# Reshaping an antibody around a tryptophan loop

A tryptophan sat in a loop of the target, an X8 domain-containing protein from Asteraceae, offering its broad ring to an antibody Fv.

Target sequence: MESRSLSLCFFSFLIVCSIYVEGKEWCVAQTHVSEERLIQFMNDKCLYIDCRPITWGGSCYEPNTVQNHASYAIDLNFRVNGECDPSFATIAVTDPSFRSCVYP

Starting antibody: VH: EVQLVQSGAEVKKPGSSVKVSCKASGGTFRIYGISWVRQAPGQGLEWMGGIIPLFETTNYAQKFQGRVTITADESTSTAYMELSSLRSEDTAVYYCARDEGIFMDGIESWGQGTLVTVSS VL: NFMLTQPHSVSESPGKTVTISCTRSSGNIRYYVVYWYQQRPGSAPTTVIYRHDQRPSGVPDRFSGSIDSSSNSASLTISGLKTEDEADYYCQSVENKTYQLVFGGGTKLTVL

Computed backbone of the complex, before any changes:
Amino acid sequence: MESRSLSLCFFSFLIVCSIYVEGKEWCVAQTHVSEERLIQFMNDKCLYIDCRPITWGGSCYEPNTVQNHASYAIDLNFRVNGECDPSFATIAVTDPSFRSCVYP
Amino acid sequence: EVQLVQSGAEVKKPGSSVKVSCKASGGTFRIYGISWVRQAPGQGLEWMGGIIPLFETTNYAQKFQGRVTITADESTSTAYMELSSLRSEDTAVYYCARDEGIFMDGIESWGQGTLVTVSS
Amino acid sequence: NFMLTQPHSVSESPGKTVTISCTRSSGNIRYYVVYWYQQRPGSAPTTVIYRHDQRPSGVPDRFSGSIDSSSNSASLTISGLKTEDEADYYCQSVENKTYQLVFGGGTKLTVL
């Protein structure tokens, strides 16, 4: 994740020094979405993004729940494709990584 | 609708190998985990191992480690299970089975079974 | 590793309700999903319950699954019992450390 700083300064009558800092964001699964929908998401996207972390021996396999696996895959898709669909996902501003599971 | 169609019954001698095929239809083949489960006459179900074709990752039950090989061919939507060094106690019906996605938590669909008889 | 323990047999009359238990010897059953399979004599198994309590398409709603964390067990309940329900029933769960699928020993349901 990168933070951006933008500064613009002008010495005439318009002095605008703007520092814009944007923290890293993640996209995570919502808690009240059906497992069927989350499974459909993973089945569709894991053809194109590397879902190995949520399978056998992966760093994000535990806990073995649809919610946990889909949340990681949603974030990976967000990082790769820039998508965060509000019908089943939401933006997080706090790093959702835990134990060995690192959200990209 | 998912359908799993297995190869026909086989009669084998001790010490030989058998390779059972499982052709899948319905959905995108490589996303679905495939398990192999056997059942000896009058006995319960016994998991042998499985494969996630998308990743080509395999997992084998400890009992069969070193004797079983599970593979998948995306181009024909077919999974294979090969069991070597056959013994009479390997006489069983062998099932292929498929989960609902990349997970191998259980089984949604079952093949019809393939009887393998090991006799001298 | 863990075991899944089922009664060897149960019996009940048509129209009644039967419950088949499946007790997990270690690990919290809440985190190790349970599937149920029906196997009629001479046939391949079919899935009647997946992920604890979900029914596949085509499975009658008289089949239900549940879990009880206090007893660390799963249950298959069949209401309105019919003679065609006579079969062997297997529960199954997963071992997280080895990622192996483990079946219970099976329960023979007799409909008298």
């Amino acid at each position: 994740m990168e933070s951006r700083s933008l500064s613009l300064c002008f010495f005439s009558f318009l002095i605008v020094c703007s520092i814009y800092v944007e923290g890293k964001e993640w996209c995570v699964a919502q808690t009240h979405v059906s497992e069927e929908r989350l499974i459909q998401f993973m089945n569709d996207k894991c053809l194109y993004i590397d879902c190995r972390p949520i399978t056998w021996g992966g760093s994000c396999y535990e806990p073995n729940t649809v919610q946990n696996h889909a949340s990681y895959a949603i974030d990976l898709n967000f990082r790769v494709n820039g998508e965060c669909d509000p019908s089943f996902a939401t933006i997080a501003v706090t790093d959702p990584s835990f134990r060995s599971c690192v959200y990209p | 609708e998912v359908q799993l169609v297995q190869s026909g019954a086989e009669v084998k001698k001790p010490g030989s190998s058998v390779k059972v095929s499982c052709k899948a239809s319905g959905g995108t083949f490589r996303i679905y985990g495939i398990s192999w489960v056997r059942q000896a006459p009058g006995q319960g179900l016994e998991w042998m191992g499985g494969i996630i074709p998308l990743f080509e990752t395999t997992n084998y039950a400890q009992k069969f480690q070193g004797r079983v090989t599970i593979t998948a061919d995306e181009s024909t939507s077919t999974a294979y299970m090969e069991l070597s060094s056959l013994r009479s106690e390997d006489t069983a019906v062998y099932y292929c089975a498929r989960d609902e996605g990349i997970f191998m938590d259980g089984i949604e669909s079952w093949g019809q079974g393939t009887l393998v008889t090991v006799s001298s | 590793n863990f075991m899944l323990t089922q009664p060897h047999s149960v019996s009940e009359s048509p129209g009644k309700t039967v419950t088949i238990s499946c007790t997990r010897s270690s690990g919290n059953i809440r985190y190790y999903v349970v599937y149920w399979y029906q196997q009629r004599p001479g046939s391949a198994p079919t899935t009647v319950i997946y992920r604890h309590d979900q029914r596949p398409s085509g499975v009658p709603d008289r089949f239900s699954g549940s879990i009880d964390s206090s007893s660390n067990s799963a249950s298959l309940t069949i209401s309105g019992l019919k003679t065609e329900d006579e079969a062997d029933y297997y529960c199954q769960s997963v071992e997280n450390k080895t990622y192996q699928l483990v079946f219970g020993g099976g329960t023979k349901l007799t409909v008298l």

Every structure and shift in binding here was predicted, not measured. HC and LC mark the antibody's heavy and light chains, numbered sequentially along each; residues without a chain label belong to the target. The baseline is the best design so far.

## Trial 1: HC Tyr32Asn, Thr58Phe and Asn59Gln

HC Tyr32 had grazed Asn43, HC Thr58 had grazed Trp56, and HC Asn59 had rested against that tryptophan. Relative to the baseline, these changes were predicted to be very detrimental to binding. No reliable pose emerged, so contacts could not explain the loss.

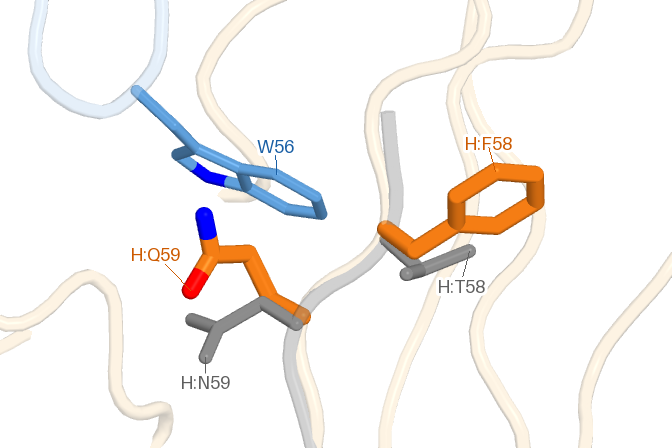
HC Asn59Gln and Thr58Phe overlaid on the earlier pose near Trp56, with old side chains gray, new ones orange and the target blue. Here and below, any dashes link polar atoms that lie close in one sampled model; the text counts only contacts that most of the models share.

## Trial 2: LC Asn96Phe

LC Asn96 had hydrogen-bonded to Glu62. The variant was predicted to underperform the baseline badly. Its pose was uncertain, but a bulky, nonpolar ring may have fitted poorly beside that carboxylate.

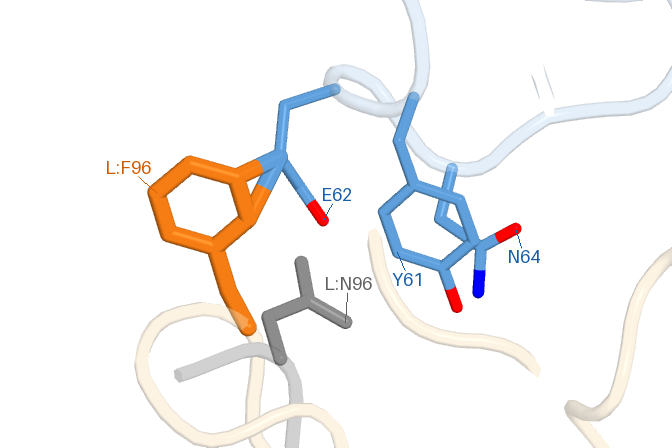
LC Asn96Phe near Tyr61, Glu62 and Asn64.

## Trial 3: HC Met104Ser

HC Met104, in CDR-H3, had leaned on Trp56. The computed effect on binding, against the baseline, was a large reduction. The complex could not be placed confidently; perhaps small, polar serine left a hydrophobic space unfilled.

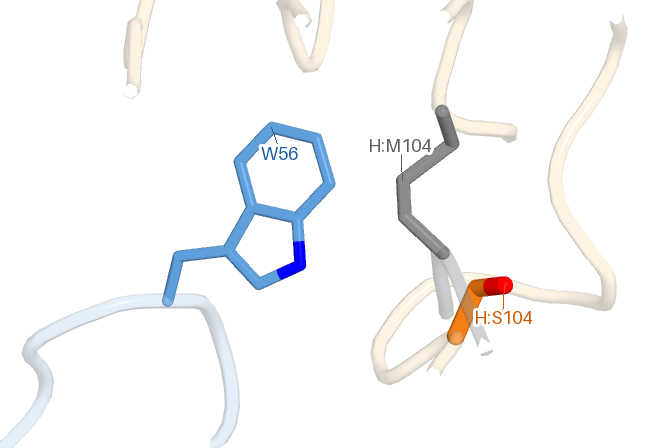
HC Met104Ser beside Trp56.

## Trial 4: HC Met104Ser and LC Val94Asp

The same change beside Trp56 was paired with one at LC Val94, which had brushed Tyr61 and Asn64. The pair was predicted to be detrimental relative to the baseline, though less so than serine alone.

HC Ser104 still met Trp56, and LC Asp94 hydrogen-bonded to Asn64, possibly compensating in part. HC contacts with Asn43, Cys46 and Leu47 were lost.

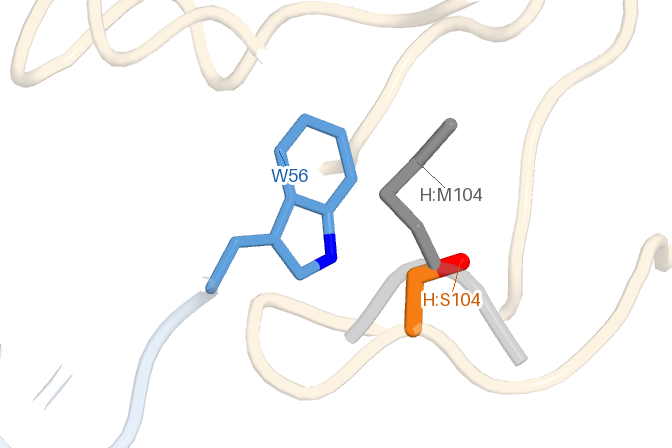
HC Met104Ser against Trp56.

## Trial 5: HC Thr28Ile

HC Thr28, in CDR-H1, had touched Leu47 on a target helix. In predicted binding, the variant fell far behind the baseline. Isoleucine would ordinarily suit a leucine neighbor, and without a dependable pose the result went unexplained.

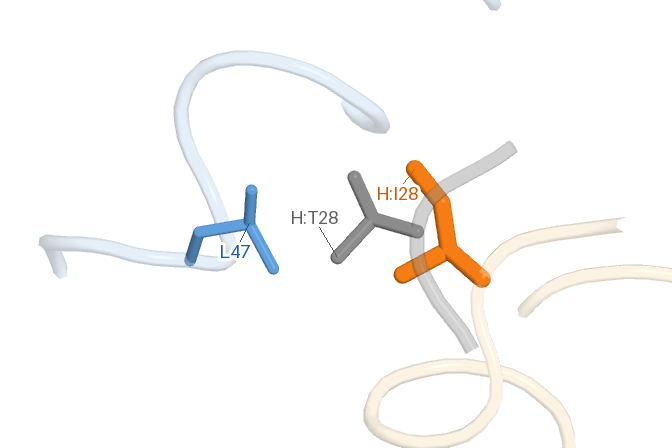
HC Thr28Ile beside Leu47.

## Trial 6: HC Phe55Tyr, LC Val33Gln and LC Glu95Gly

HC Phe55, in CDR-H2, had lain against Cys51, Arg52 and Thr55; neither LC residue had a steady contact. The predicted effect on binding was an improvement, and this became the baseline.

HC Tyr55 kept the ring's packing and added a hydrogen bond to the Cys51 backbone, a plausible benefit that this trial did not isolate. LC Gln33 skimmed Glu35, while LC Asn96 let go of Glu62.

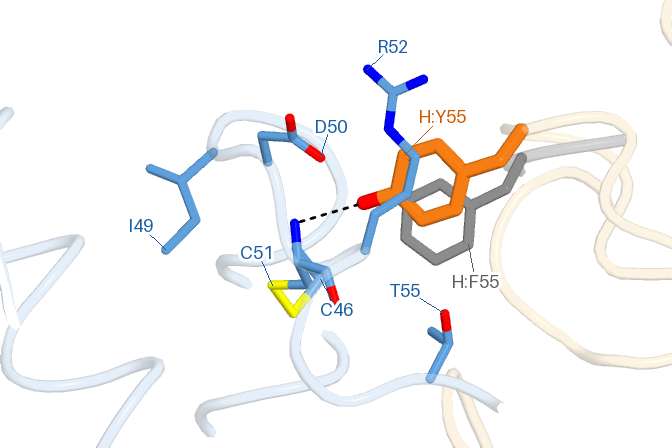
HC Phe55Tyr among Cys51, Arg52 and Thr55.

## Trial 7: HC Met104Asp, HC Asp105Pro and LC Tyr31Asp

HC Met104 had contacted Trp56, HC Asp105 had hydrogen-bonded to Asn64, and LC Tyr31 had just reached Asn64. Relative to the baseline, the set was expected to harm binding severely.

None of the new residues held a steady contact, and HC Glu100 lost its backbone bond to Asn43. Putting a charge in methionine's place may have been costly.

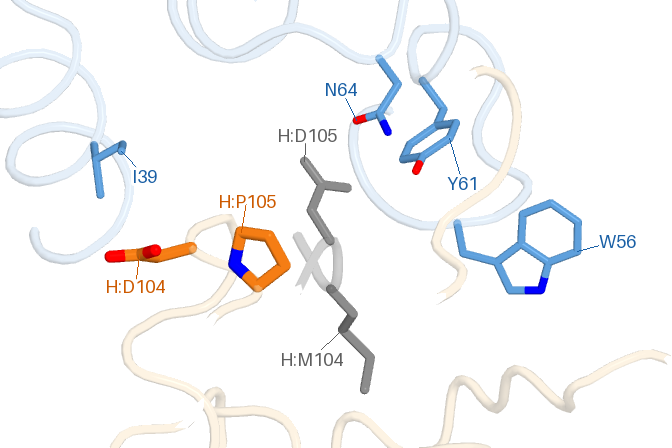
HC Asp105Pro and Met104Asp near Ile39, Trp56, Tyr61 and Asn64.

## Trial 8: LC Val94Asp

LC Val94, in CDR-L3, had made only glancing contact with Tyr61 and Asn64. Tried alone, aspartate outperformed the baseline in predicted binding and was kept.

It hydrogen-bonded to both residues, which valine's side chain cannot do, and that probably explained the gain. LC Tyr31 and LC Gln33 also gained bonds to the Asn64 backbone.

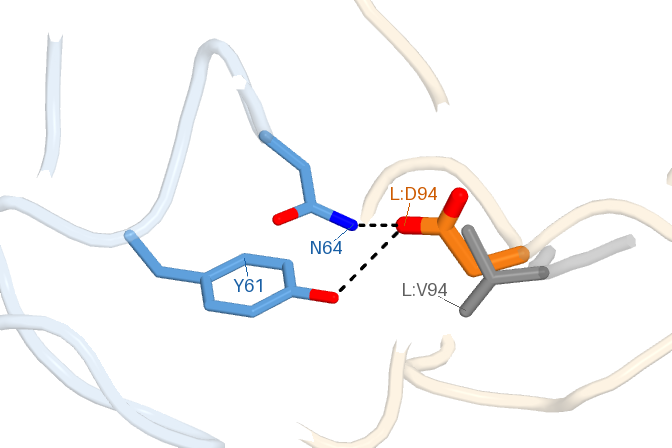
LC Val94Asp with Tyr61 and Asn64.

## Trial 9: HC Asn59Leu and LC Tyr32Ser

HC Asn59 had sat against Trp56, while LC Tyr32 had packed against and hydrogen-bonded to Glu62. The modelled effect on binding was a steep drop from the baseline. No trustworthy pose resulted; serine may have been too short to reach Glu62, but either change could have been responsible.

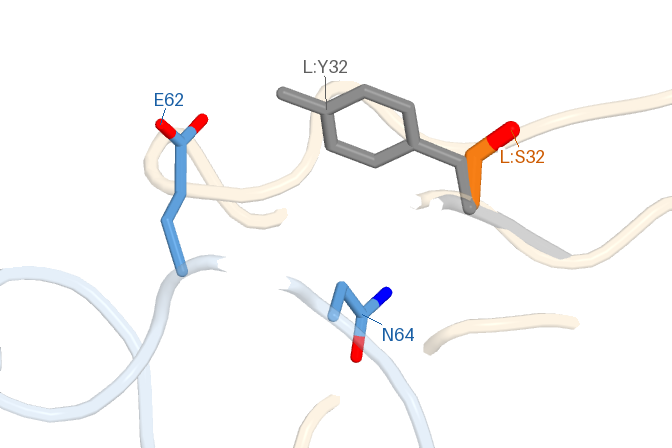
LC Tyr32Ser overlaid on the earlier pose near Glu62 and Asn64.

## Trial 10: HC Asp105Pro and LC Tyr31Asp

HC Asp105 had bonded to Asn64; LC Tyr31 had touched Pro63 and bonded backbone to backbone with Asn64. The pair was predicted to benefit binding and entered the baseline.

HC Pro105 nestled against Trp56 and Tyr61, aromatic partners that suit proline's ring, and LC Asp31 preserved the tyrosine's contacts. HC Phe103 gained packing with Ile39 and Asn43. Unlike trial 7, this design had HC Met104 and LC Asp94, either of which might explain the reversal.

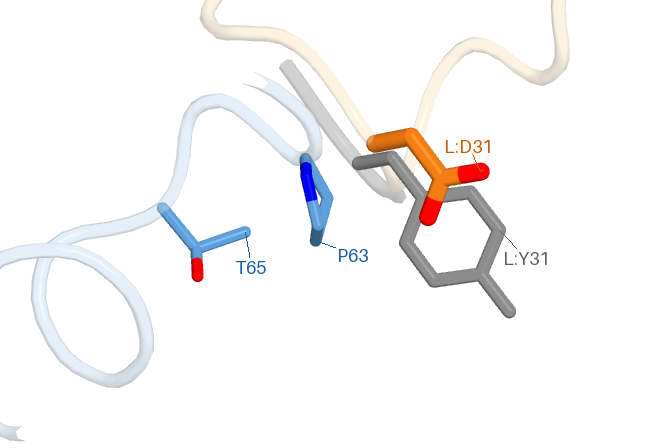
LC Tyr31Asp beside Pro63 and Thr65.

## Trial 11: HC Ile31Gln with LC His52Asn, Gln54His and Lys97Ser

HC Ile31 had rested on Cys46 and Leu47. LC Lys97 had brushed Glu62, and the other two had no stable contact. The set was computed to outperform the baseline and was carried forward.

HC Gln31 stayed against Leu47 and bonded to the Asn43 backbone, while LC His54 bonded to Glu35. LC Asn52 remained out of contact and LC Ser97 grazed Trp56, which also gained a bond from the LC Gly95 backbone. These polar links may have helped, though no single change could be credited.

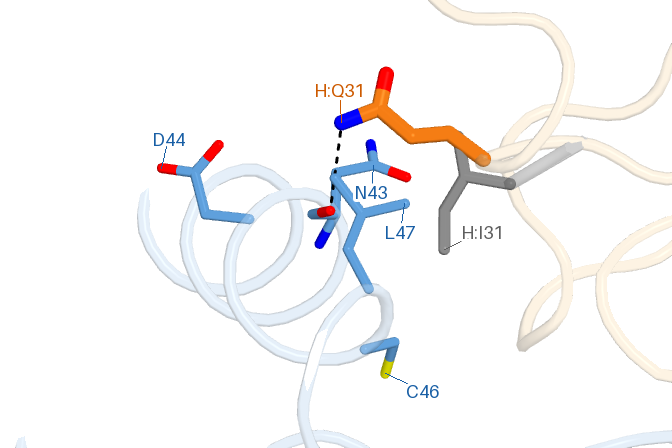
HC Ile31Gln near Asn43, Cys46 and Leu47.

## Trial 12: HC Ile52His and LC Tyr32Asp

HC Ile52 had touched Thr55, and LC Tyr32 had bonded to Glu62. Judged against the baseline, the predicted effect was a large reduction in binding.

HC His52 shifted to Trp56, and LC Asp32 put a negative charge close to Glu62. Repulsion in place of a hydrogen bond was a likely contributor.

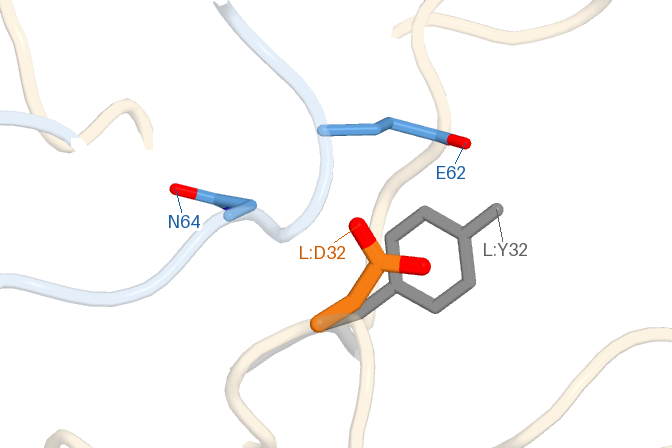
LC Tyr32Asp near Glu62 and Asn64.

## Trial 13: LC Gln100Ile

LC Gln100 had lain against Trp56. The change was predicted to be neutral for binding, and the baseline stayed. Isoleucine made no lasting contact and the LC Gly95 bond disappeared, but HC Ile52 reached Trp56, perhaps offsetting those losses.

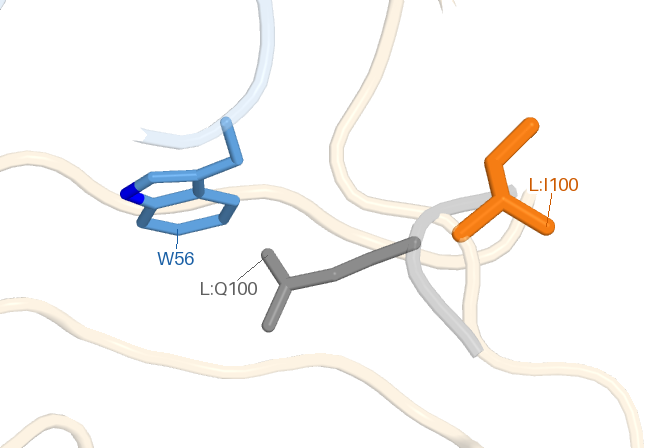
LC Gln100Ile beside Trp56.

## Trial 14: LC Tyr99Phe

LC Tyr99 had by now only skimmed Trp56. Phenylalanine roughly matched the baseline in predicted binding and was not adopted. It packed more fully against Trp56, possibly balancing the loss of the LC Gly95 bond and of HC Met104's contact with Asn64.

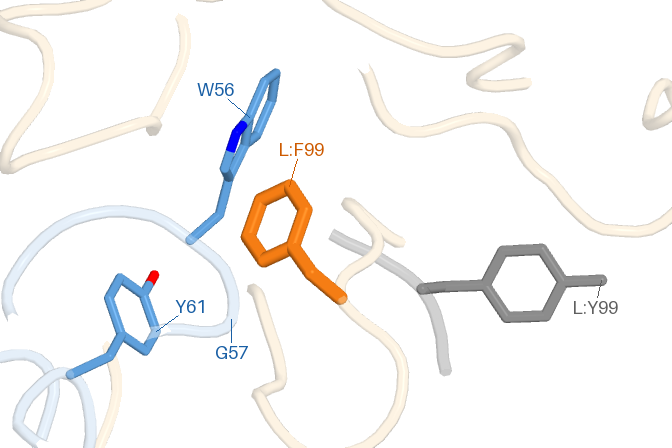
LC Tyr99Phe near Trp56, Gly57 and Tyr61, with the old binder overlaid on the new pose.

## Trial 15: HC Ile52Arg, LC Asp31Gly and LC Arg51Gly

HC Ile52 had contacted Thr55, LC Asp31 had met Pro63 and Asn64, and LC Arg51 had touched Val66 and formed a salt bridge with Glu35. The computed effect was a sharp reduction in binding from the baseline.

HC Arg52 moved onto Trp56, LC Gly31 kept only the backbone bond to Asn64, and LC Gly51 lost contact. The missing salt bridge may have mattered, as may glycine's added flexibility.

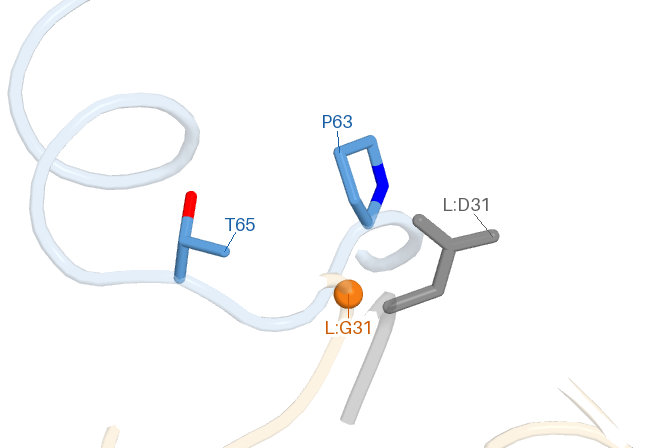
LC Asp31Gly beside Pro63 and Thr65.

## Trial 16: HC Tyr55Thr, Asn59Ala and Met104Thr with LC Asn96Met

HC Tyr55 had engaged Cys51 and Arg52, HC Asn59 had met Trp56, and HC Met104 had come to rest on Asn64 and Val66. LC Asn96 had lightly touched Trp56 and Glu62. Relative to the baseline, the set was predicted to be highly detrimental to binding.

HC Thr55 retained only Arg52, and HC Ala59 still met Trp56. HC Thr104 scarcely reached Ile39, and LC Met96 brushed Glu62. The smaller HC side chains probably gave up too much packing.

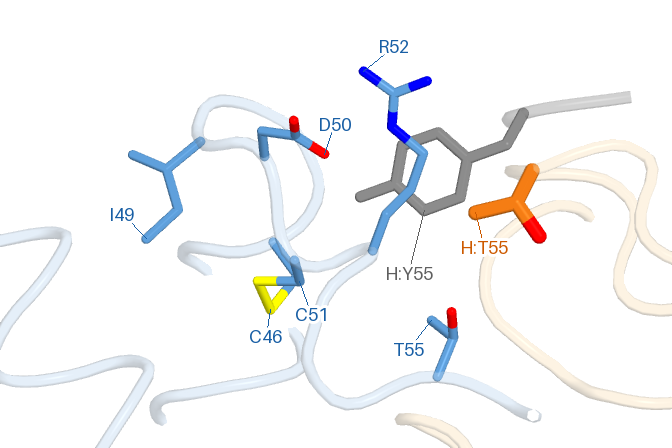
HC Tyr55Thr among Cys51, Arg52 and Thr55.

## Trial 17: HC Met104Leu and LC His54Arg

HC Met104 had touched Asn64 and Val66, and LC His54 had bonded to Glu35. The pair was predicted to bind about as well as the baseline and was not kept.

HC Leu104 settled against Ile39 and Val66, while LC Arg54 formed a salt bridge with Glu35. Each apparently preserved its predecessor's role.

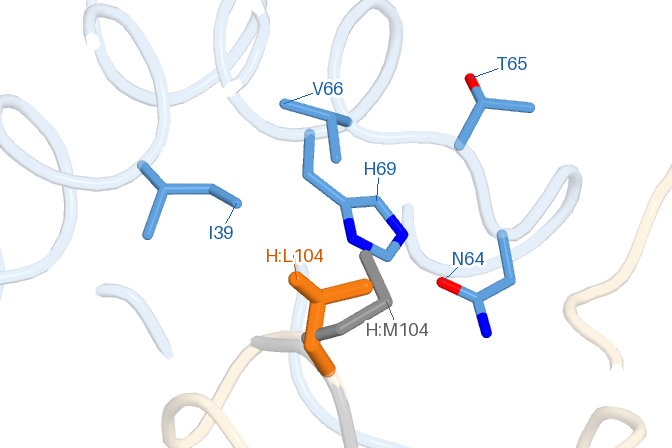
HC Met104Leu near Ile39, Asn64 and Val66.

## What this target wants from a binder

The best design came from trial 11 and included the changes from trials 6, 8 and 10. It was predicted to bind far better than the start, with a confidently modelled interface.

Final antibody: VH: EVQLVQSGAEVKKPGSSVKVSCKASGGTFRQYGISWVRQAPGQGLEWMGGIIPLYETTNYAQKFQGRVTITADESTSTAYMELSSLRSEDTAVYYCARDEGIFMPGIESWGQGTLVTVSS VL: NFMLTQPHSVSESPGKTVTISCTRSSGNIRDYQVYWYQQRPGSAPTTVIYRNDHRPSGVPDRFSGSIDSSSNSASLTISGLKTEDEADYYCQSDGNSTYQLVFGGGTKLTVL

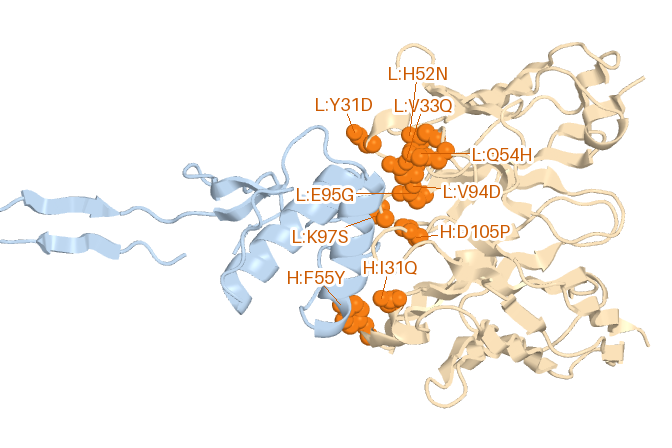
The final complex, with the target pale blue, the binder pale orange and side chains differing from the start as orange spheres.

The predictions favored a nonpolar CDR-H3: HC Ile102 on Thr55, HC Phe103 against Ile39, Met42 and Ile54, and HC Pro105 on Tyr61. HC position 104 suited a sizable hydrophobic side chain, methionine or leucine. Trp56 was held by HC Asn59, LC Gln100 and the LC Gly95 backbone, with some tolerance at LC positions 99 and 100.

Around that core, they favored well-matched polar partners. The clearest was LC Asp94, bonding to Tyr61 and Asn64. Grouped changes also supported hydrogen-bonding rings at HC Tyr55 and LC Tyr32, an amide at HC Gln31, and donors or positive charges facing Glu35 at LC positions 51 and 54.

They disfavored small polar or acidic residues at HC position 104, phenylalanine at LC position 96 and isoleucine at HC position 28. Less certainly, because other changes came along, they argued against placing an acid beside Glu62, removing LC Arg51, or replacing HC Ile52 or HC Asn59.